# Designing a minibinder against ZapA

The binder covered a largely hydrophobic surface of the cell division protein ZapA from Abyssicoccus albus, formed by two helices and the neighbouring strands, with acidic residues at its edges. The structures and mutation effects described here came from computation, and none was measured in an experiment.

Target sequence: MVDKRKIKVTINDQQYIIVSDDEPQHVRHVAQIVDDRFRDISNKTTGLDTNKKAILTAINIANDYVKLQEQYDALVESQGDGNA

Starting binder, a 64-residue minibinder with three helices: MSQKEVEKLIDKIDHNNPREATEKFLEIVAMIAKENSGEKATSLILLATIKVLLKLIKAKKENS

Backbone model:
């Protein structure tokens, strides 16, 4: 049973409040990762509307997370079977 | 749509299945982009991304 807290983060050079039961430092770290990715995409997609940059950021992070999870699961399975 | 409504939608996702959670998340992103514009849409999408990532990380910890 953990109370949710209002945590200030900076996204696209503006402050926002995220309601989360995670530790504030962790929340801000994740927010920084997302903001860094948004900035990187913005640098590579000049002329693209800001909304589309945010959509691409969301897609990129979601895809990377699923891909890393699937790679980790495959690795664990190969190690578990490979003991001989 | 408001930030609170976005957070409510994210909370309903089953975060124990990363592929399904990601698909549901992207549907929410599309909804935000359709219903909002400008900086509001940008902010909501980025906030939703942060929220879903926090949930996915937490779910992985609890399953390990």
């Amino acid at each position: 049973m953990v109370d949710k807290r209002k945590i200030k983060v900076t996204i696209n050079d503006q402050q926002y409040i995220i309601v989360s039961d995670d530790e504030p430092q962790h929340v801000r770290h994740v927010a920084q990762i997302v903001d860094d990715r948004f900035r990187d995409i913005s640098n590579k997609t000049t002329g693209l509307d800001t909304n589309k940059k945010a959509i691409l950021t969301a897609i990129n992070i979601a895809n990377d997370y699923v891909k890393l999870q699937e790679q980790y699961d495959a690795l664990v399975e190969s190690q578990g079977d490979g003991n001989a | 749509m408001s930030q609170k409504e976005v957070e409510k939608l994210i909370d309903k996702i089953d975060h124990n299945n990363p592929r399904e959670a990601t698909e549901k998340f992207l549907e929410i992103v599309a909804m935000i982009a359709k219903e909002n514009s400008g900086e509001k849409a940008t902010s909501l999408i980025l906030l939703a991304t942060i929220k879903v990532l926090l949930k996915l990380i937490k779910a992985k910890k609890e399953n390990s």

In the starting model, binder helix 2 lay along the target helix running from T50 to D73. Binder helix 3 reached across both target helices and the strand residues I11, Y16 and I18. A script chose the mutations and applied each set to the best design so far, called the template. Below, residues belong to the binder unless identified as the target's.

## 1. T49V, L53A, L56Q

All three sites were on helix 3. T49 touched target V34 and I61, L53 touched target V30 and I61, and L56 lay against target Y65 with a backbone hydrogen bond. With these mutations, predicted binding came out weaker than for the template.

V49 added target A58 to its contacts, but A53 only grazed target V30, and Q56 stayed against target Y65 without the hydrogen bond. Lost hydrophobic packing at 53 or 56 probably outweighed any gain at 49.

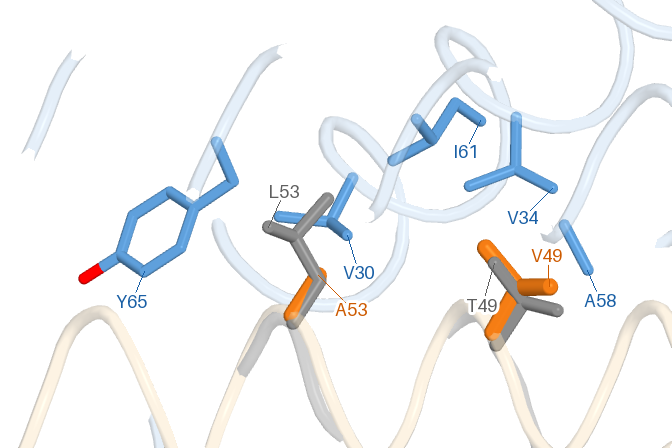
T49V and L53A near target V30, V34, A58 and I61, with old side chains in gray, new ones in orange and target residues in blue. These views use one predicted model apiece and draw its polar contacts as dashes; the description keeps to bonds found in a majority of the models.

## 2. E7D, I50E, K51Q

E7 on helix 1 grazed target V19. On helix 3, I50 sat among target I11, I18, A31 and V34, and K51 hydrogen-bonded to the backbone of target V19. The predicted change in binding was negligible, so the template was kept.

D7 and Q51 behaved like the residues they replaced. E50 touched target I18, V30 and A31 and hydrogen-bonded to the A31 backbone, while nearby packing thinned. A carboxylate is usually costly in such a nonpolar setting, and the new bond may have partly compensated.

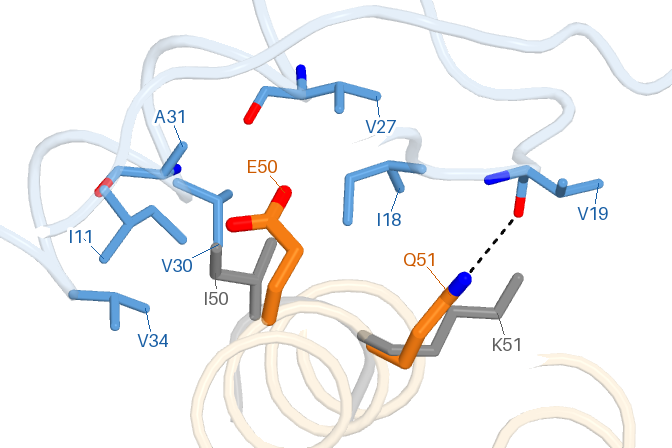
I50E and K51Q beside target I18, V19, V30 and A31.

## 3. V29W, G38L, L46V

V29 on helix 2 rested against target I55 and A58, and the loop residue G38 brushed target N51. L46 on helix 3 filled a pocket lined by target I11, F38, A54 and T57. Carrying these mutations, the binder was severely impaired in predicted binding.

No reliable complex was obtained, so there were no new contacts to inspect. Tryptophan may have been too large, valine too short, or leucine ill-suited to a loop that relied on glycine's flexibility.

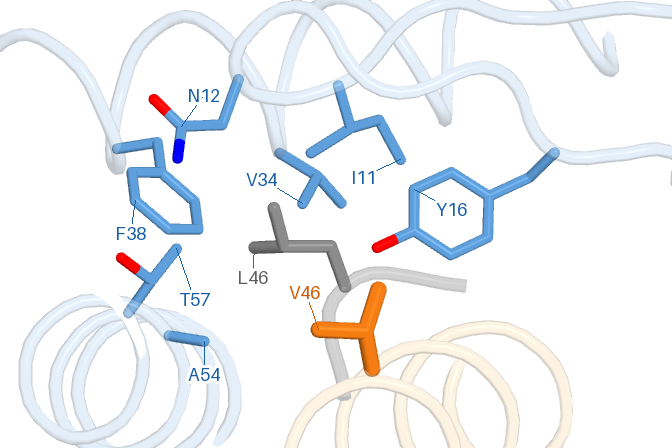
L46V with target I11, F38, A54 and T57.

## 4. F25L, L46K, L54A

F25 on helix 2 touched target A58 and A62, L46 occupied its pocket beside target F38, and L54 on helix 3 covered target V27 and V30. Predicted binding came out far weaker than for the template.

The binder could not be placed with confidence. Putting a charge into the pocket while stripping nonpolar surface from position 54 was a plausible cause, though the effects could not be separated.

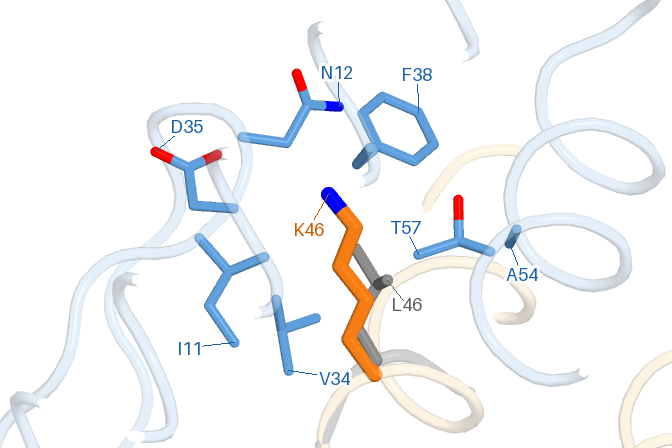
L46K with target I11, D35, F38 and A54.

## 5. M31K, E35S, S43T

M31 and E35 on helix 2 made no lasting contact with the target. S43 on helix 3 lay against target Y16 and hydrogen-bonded to it. Carrying these mutations, the binder was essentially unchanged in predicted binding, and the template stayed.

K31 and S35 remained off the interface, and A33 lost its packing against target I55. T43 preserved both interactions with target Y16, presumably because threonine also offers a hydroxyl on a short side chain.

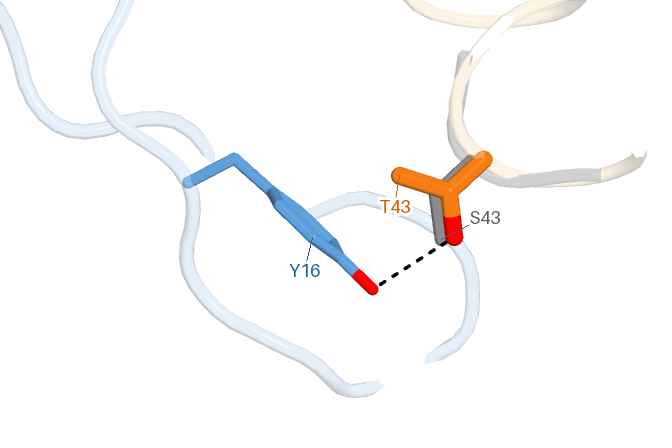
S43T beside target Y16.

## 6. H15F, M31R, K51I

Neither the loop residue H15 nor M31 engaged the target, while K51 hydrogen-bonded to the backbone of target V19. The predicted change in binding was an increase, and this design became the template.

F15 and R31 stayed clear of the target, and I51 exchanged the hydrogen bond for nonpolar contact with target I18. Elsewhere, L26 gained target A58 and P18 lost target Y65. Covering the hydrophobic strand may have helped, but K51I was not tested alone.

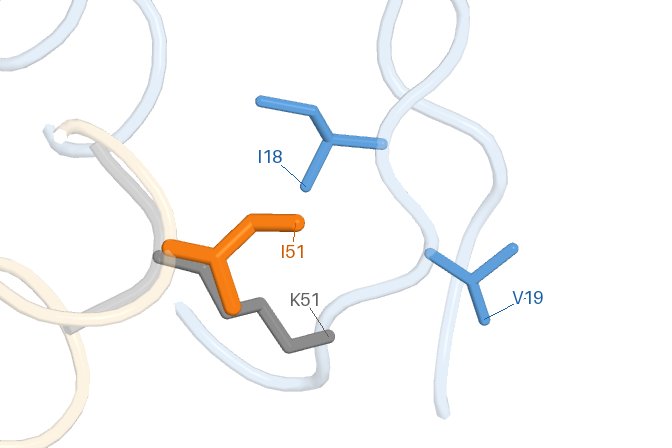
K51I beside target I18 and V19.

## 7. K24E, F25L, K55R

K24 on helix 2 and K55 on helix 3 had no persistent target contacts in the template, whereas F25 touched target A58 and A62. With these mutations, predicted binding came out stronger. This design became the template, retaining the mutations of design 6.

None of the new side chains consistently touched the target. P18 regained target Y65, and L53 lost target I61. These contacts did not explain the gain, but they showed that F25 was dispensable here, making F25L a less likely culprit in design 4.

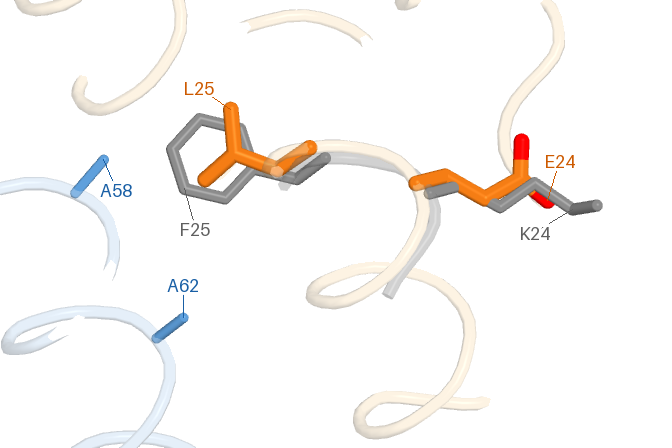
F25L and K24E with target A58 and A62.

## 8. T22F, A41K, L47W

T22 on helix 2 touched target A62 and V66. On helix 3, A41 grazed target N51, and L47 lay across target I11, Y16 and I18. The predicted change in binding was a large decrease.

F22 traded target V66 for Y65, K41 leaned on target N51, and W47 lost target I18. Although contacts appeared elsewhere, the larger side chains probably fitted poorly where the two surfaces already met closely.

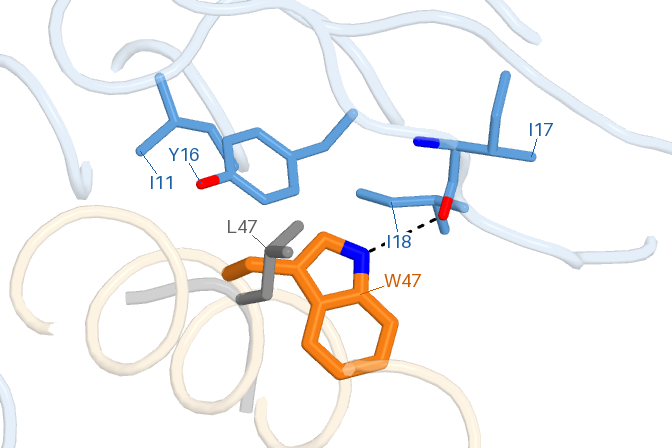
L47W against target I11, Y16 and I18.

## 9. R19M, E39I, L53N

R19 on helix 2 formed a salt bridge with target E70. E39 on helix 3 now only brushed target N12 and Q14, and L53 touched target V30 and Y65. Carrying these mutations, the binder was greatly impaired in predicted binding.

M19 touched target V66 and I39 touched target Q14, but the salt bridge was gone, and N53 only skimmed target V30, I61 and Y65. As in design 1, a smaller, less hydrophobic residue at 53 seemed to leave this patch poorly covered.

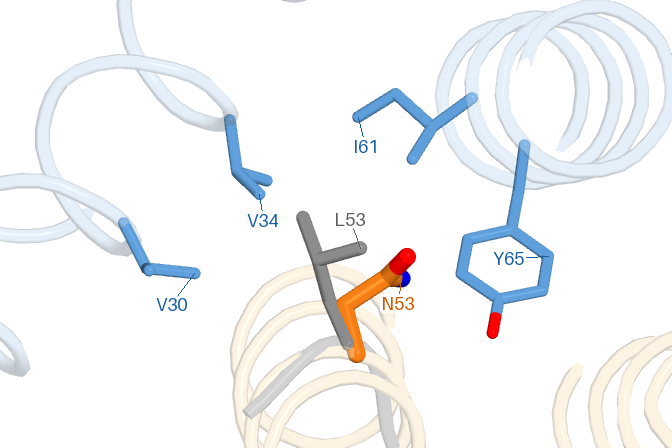
L53N near target V30, I61 and Y65.

## 10. P18F, A33M, T42S

On helix 2, P18 touched target Y65 and Q69, and A33 grazed target I55. T42 on helix 3 lay against target F38 and T50 and hydrogen-bonded to target N51. Predicted binding came out much weaker than for the template.

F18 kept only target Q69, while M33 reached target N51 and I55. S42 formed additional hydrogen bonds around target T50 and N51 but lost target F38. The polar gains may not have made up for losing contact with the target's aromatic rings.

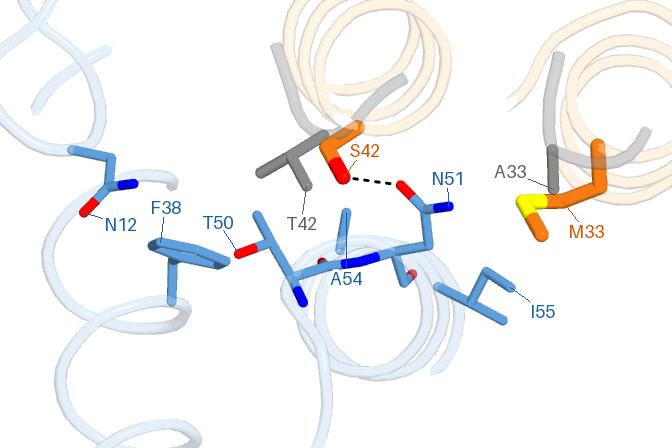
T42S and A33M near target F38, T50, N51 and I55.

## 11. R19L, V29W, L46T

R19 paired with target E70, V29 touched target I55 and A58, and L46 sat in the pocket between target I11, F38, A54 and T57. The predicted change in binding was a steep decrease.

No trustworthy binding arrangement emerged. As in design 3, tryptophan at 29 came with a short, branched residue at 46, and this time the salt bridge was also removed. Any of these could have contributed.

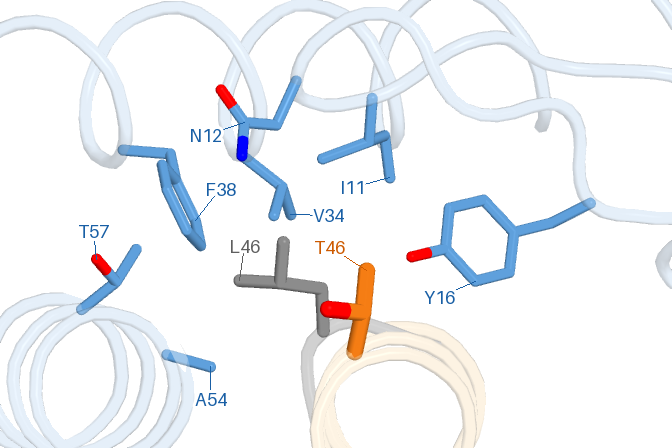
L46T with target I11, F38, A54 and T57.

## 12. R19D, L26F, L54E

R19 bridged to target E70, L26 on helix 2 touched target A58 and I59, and L54 covered target V27 and V30. Carrying these mutations, the binder was impaired in predicted binding.

D19 sat close to target E70, and E54 kept its packing but approached target D22. F26 shifted from target A58 to A62, retaining I59. Repulsion at both acidic edges was a likely reason for the loss.

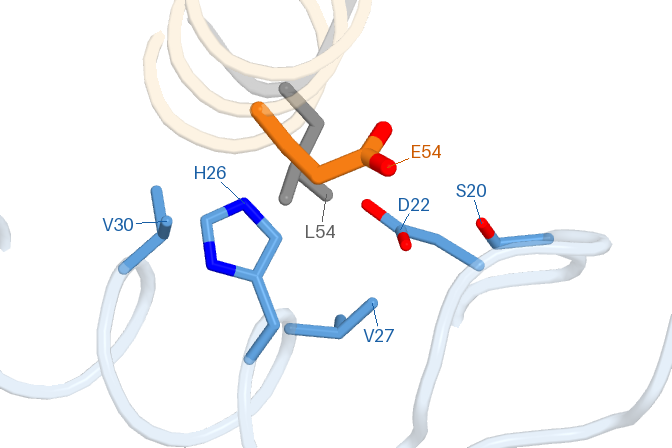
L54E near target D22, V27 and V30.

## 13. L46E, L47I, K58I

L46 filled its pocket, L47 covered target I11, Y16 and I18, and K58, late in helix 3, formed salt bridges with target D21 and D22. With these mutations, predicted binding came out far weaker than for the template.

The position of the binder was left uncertain. A carboxylate in the hydrophobic pocket, near target D35, would probably be unfavorable, and isoleucine at 58 could not pair with the acidic loop.

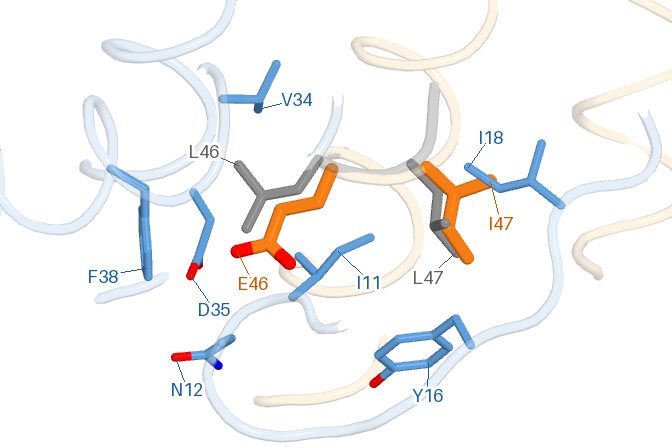
L46E and L47I, laid onto the earlier design's pose, near target I11, Y16, D35 and F38.

## 14. P18F, V29W, T42S

P18 touched target Y65 and Q69, V29 touched target I55 and A58, and T42 met target F38, T50 and N51. The predicted change in binding was a large decrease.

No dependable complex was found. Design 10 had still docked with P18F and T42S, alongside A33M. That comparison, together with designs 3 and 11, suggested that tryptophan was too bulky for position 29.

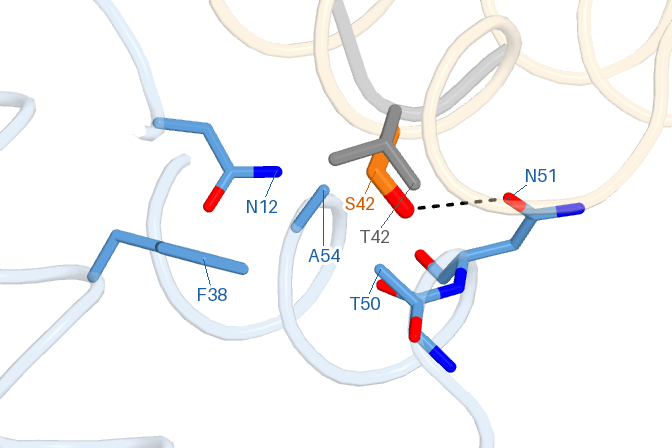
T42S near target F38, T50 and N51.

## 15. V29A, L46K, K58R

V29 lay against target I55 and A58, L46 contacted target I11, F38, A54 and T57, and K58 paired with target D21 and D22. Carrying these mutations, the binder was predicted to bind less well than the template.

R58 kept the salt bridges, but A29 only grazed target I55, and P18, T22 and L26 also lost contacts. K46 left target A54 and T57, forming a hydrogen bond to target N12 and a salt bridge to target D35. Lysine could thus find polar partners, unseen in design 4, but apparently at the cost of filling the pocket.

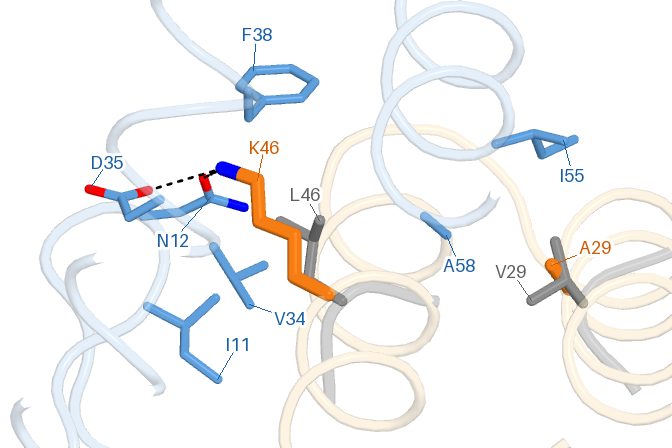
L46K and V29A near target N12, D35, F38, I55 and A58.

## 16. E39D, L46Y, I50V

E39 brushed target N12 and Q14, L46 occupied its pocket, and I50 touched target I11, I18, A31 and V34. Predicted binding came out weaker than for the template.

D39 lost touch with the target, Y46 exchanged target T57 for Y16, and V50 lost target I11. The neighbours suffered too: T42 lost target F38, L47 lost target I11, and S43 lost its hydrogen bond to target Y16. The tyrosine ring may have crowded this region.

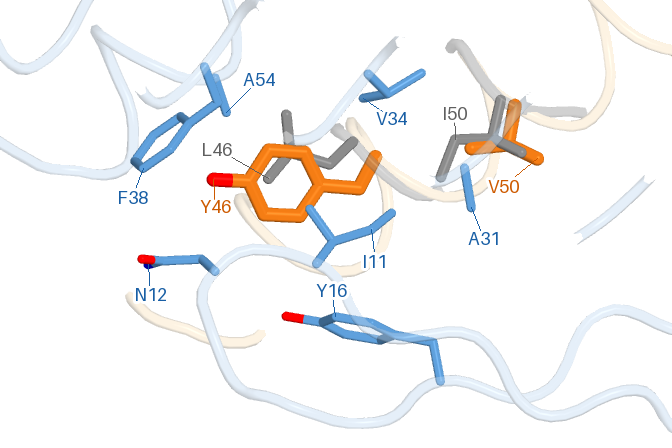
L46Y and I50V among target I11, Y16, V34 and F38.

## 17. L26V, L46M, L54T

L26 touched target A58 and I59, L46 contacted target I11, F38, A54 and T57, and L54 covered target V27 and V30. The predicted change in binding was a sharp decrease.

V26 only skimmed target I59 and A62, and T54 touched target D22 in place of the valines. M46 stayed in the pocket, swapping target T57 for V34. The shorter reach at 26 and 54 probably accounted for much of the loss.

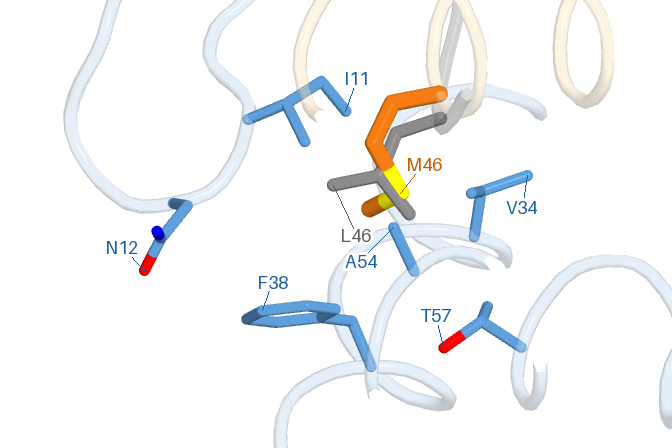
L46M among target I11, V34, F38 and A54.

## The final design

Design 7 was the best overall, carrying H15F, K24E, F25L, M31R, K51I and K55R. It had a confidently modelled interface and was predicted to bind better than the starting design. None of its mutated residues was among the main final contacts, so the gain may have been indirect.

Final sequence: MSQKEVEKLIDKIDFNNPREATEELLEIVARIAKENSGEKATSLILLATIIVLLRLIKAKKENS

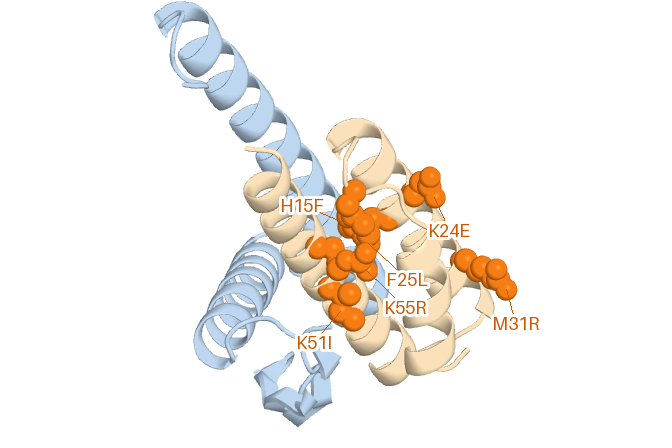
The final complex, with the target in pale blue, the binder in pale orange and side chains that differ from the start as orange spheres.

## What the target wants from a binder

Because mutations came in sets, individual preferences remained inferences. The predictions favored medium-sized aliphatic side chains on helix 3: L46 in the pocket beside target F38, L47 over the strands, and L53 and L54 around target V30. Every design that replaced one of these leucines fared worse, while position 50 was more forgiving. On helix 2, they favored L26 and V29 against target I55, A58 and I59, with compact P18 and T22 near target Y65 and V66.

At the margins, the predictions favored threonine at 42, serine or threonine at 43, and positive charges at 19 and 58, facing target E70 and the D21–D22 loop. They argued against tryptophan at 29 or 47, charge at 46, shorter side chains at 26, 53 or 54, and acidic residues next to the target's acidic edges.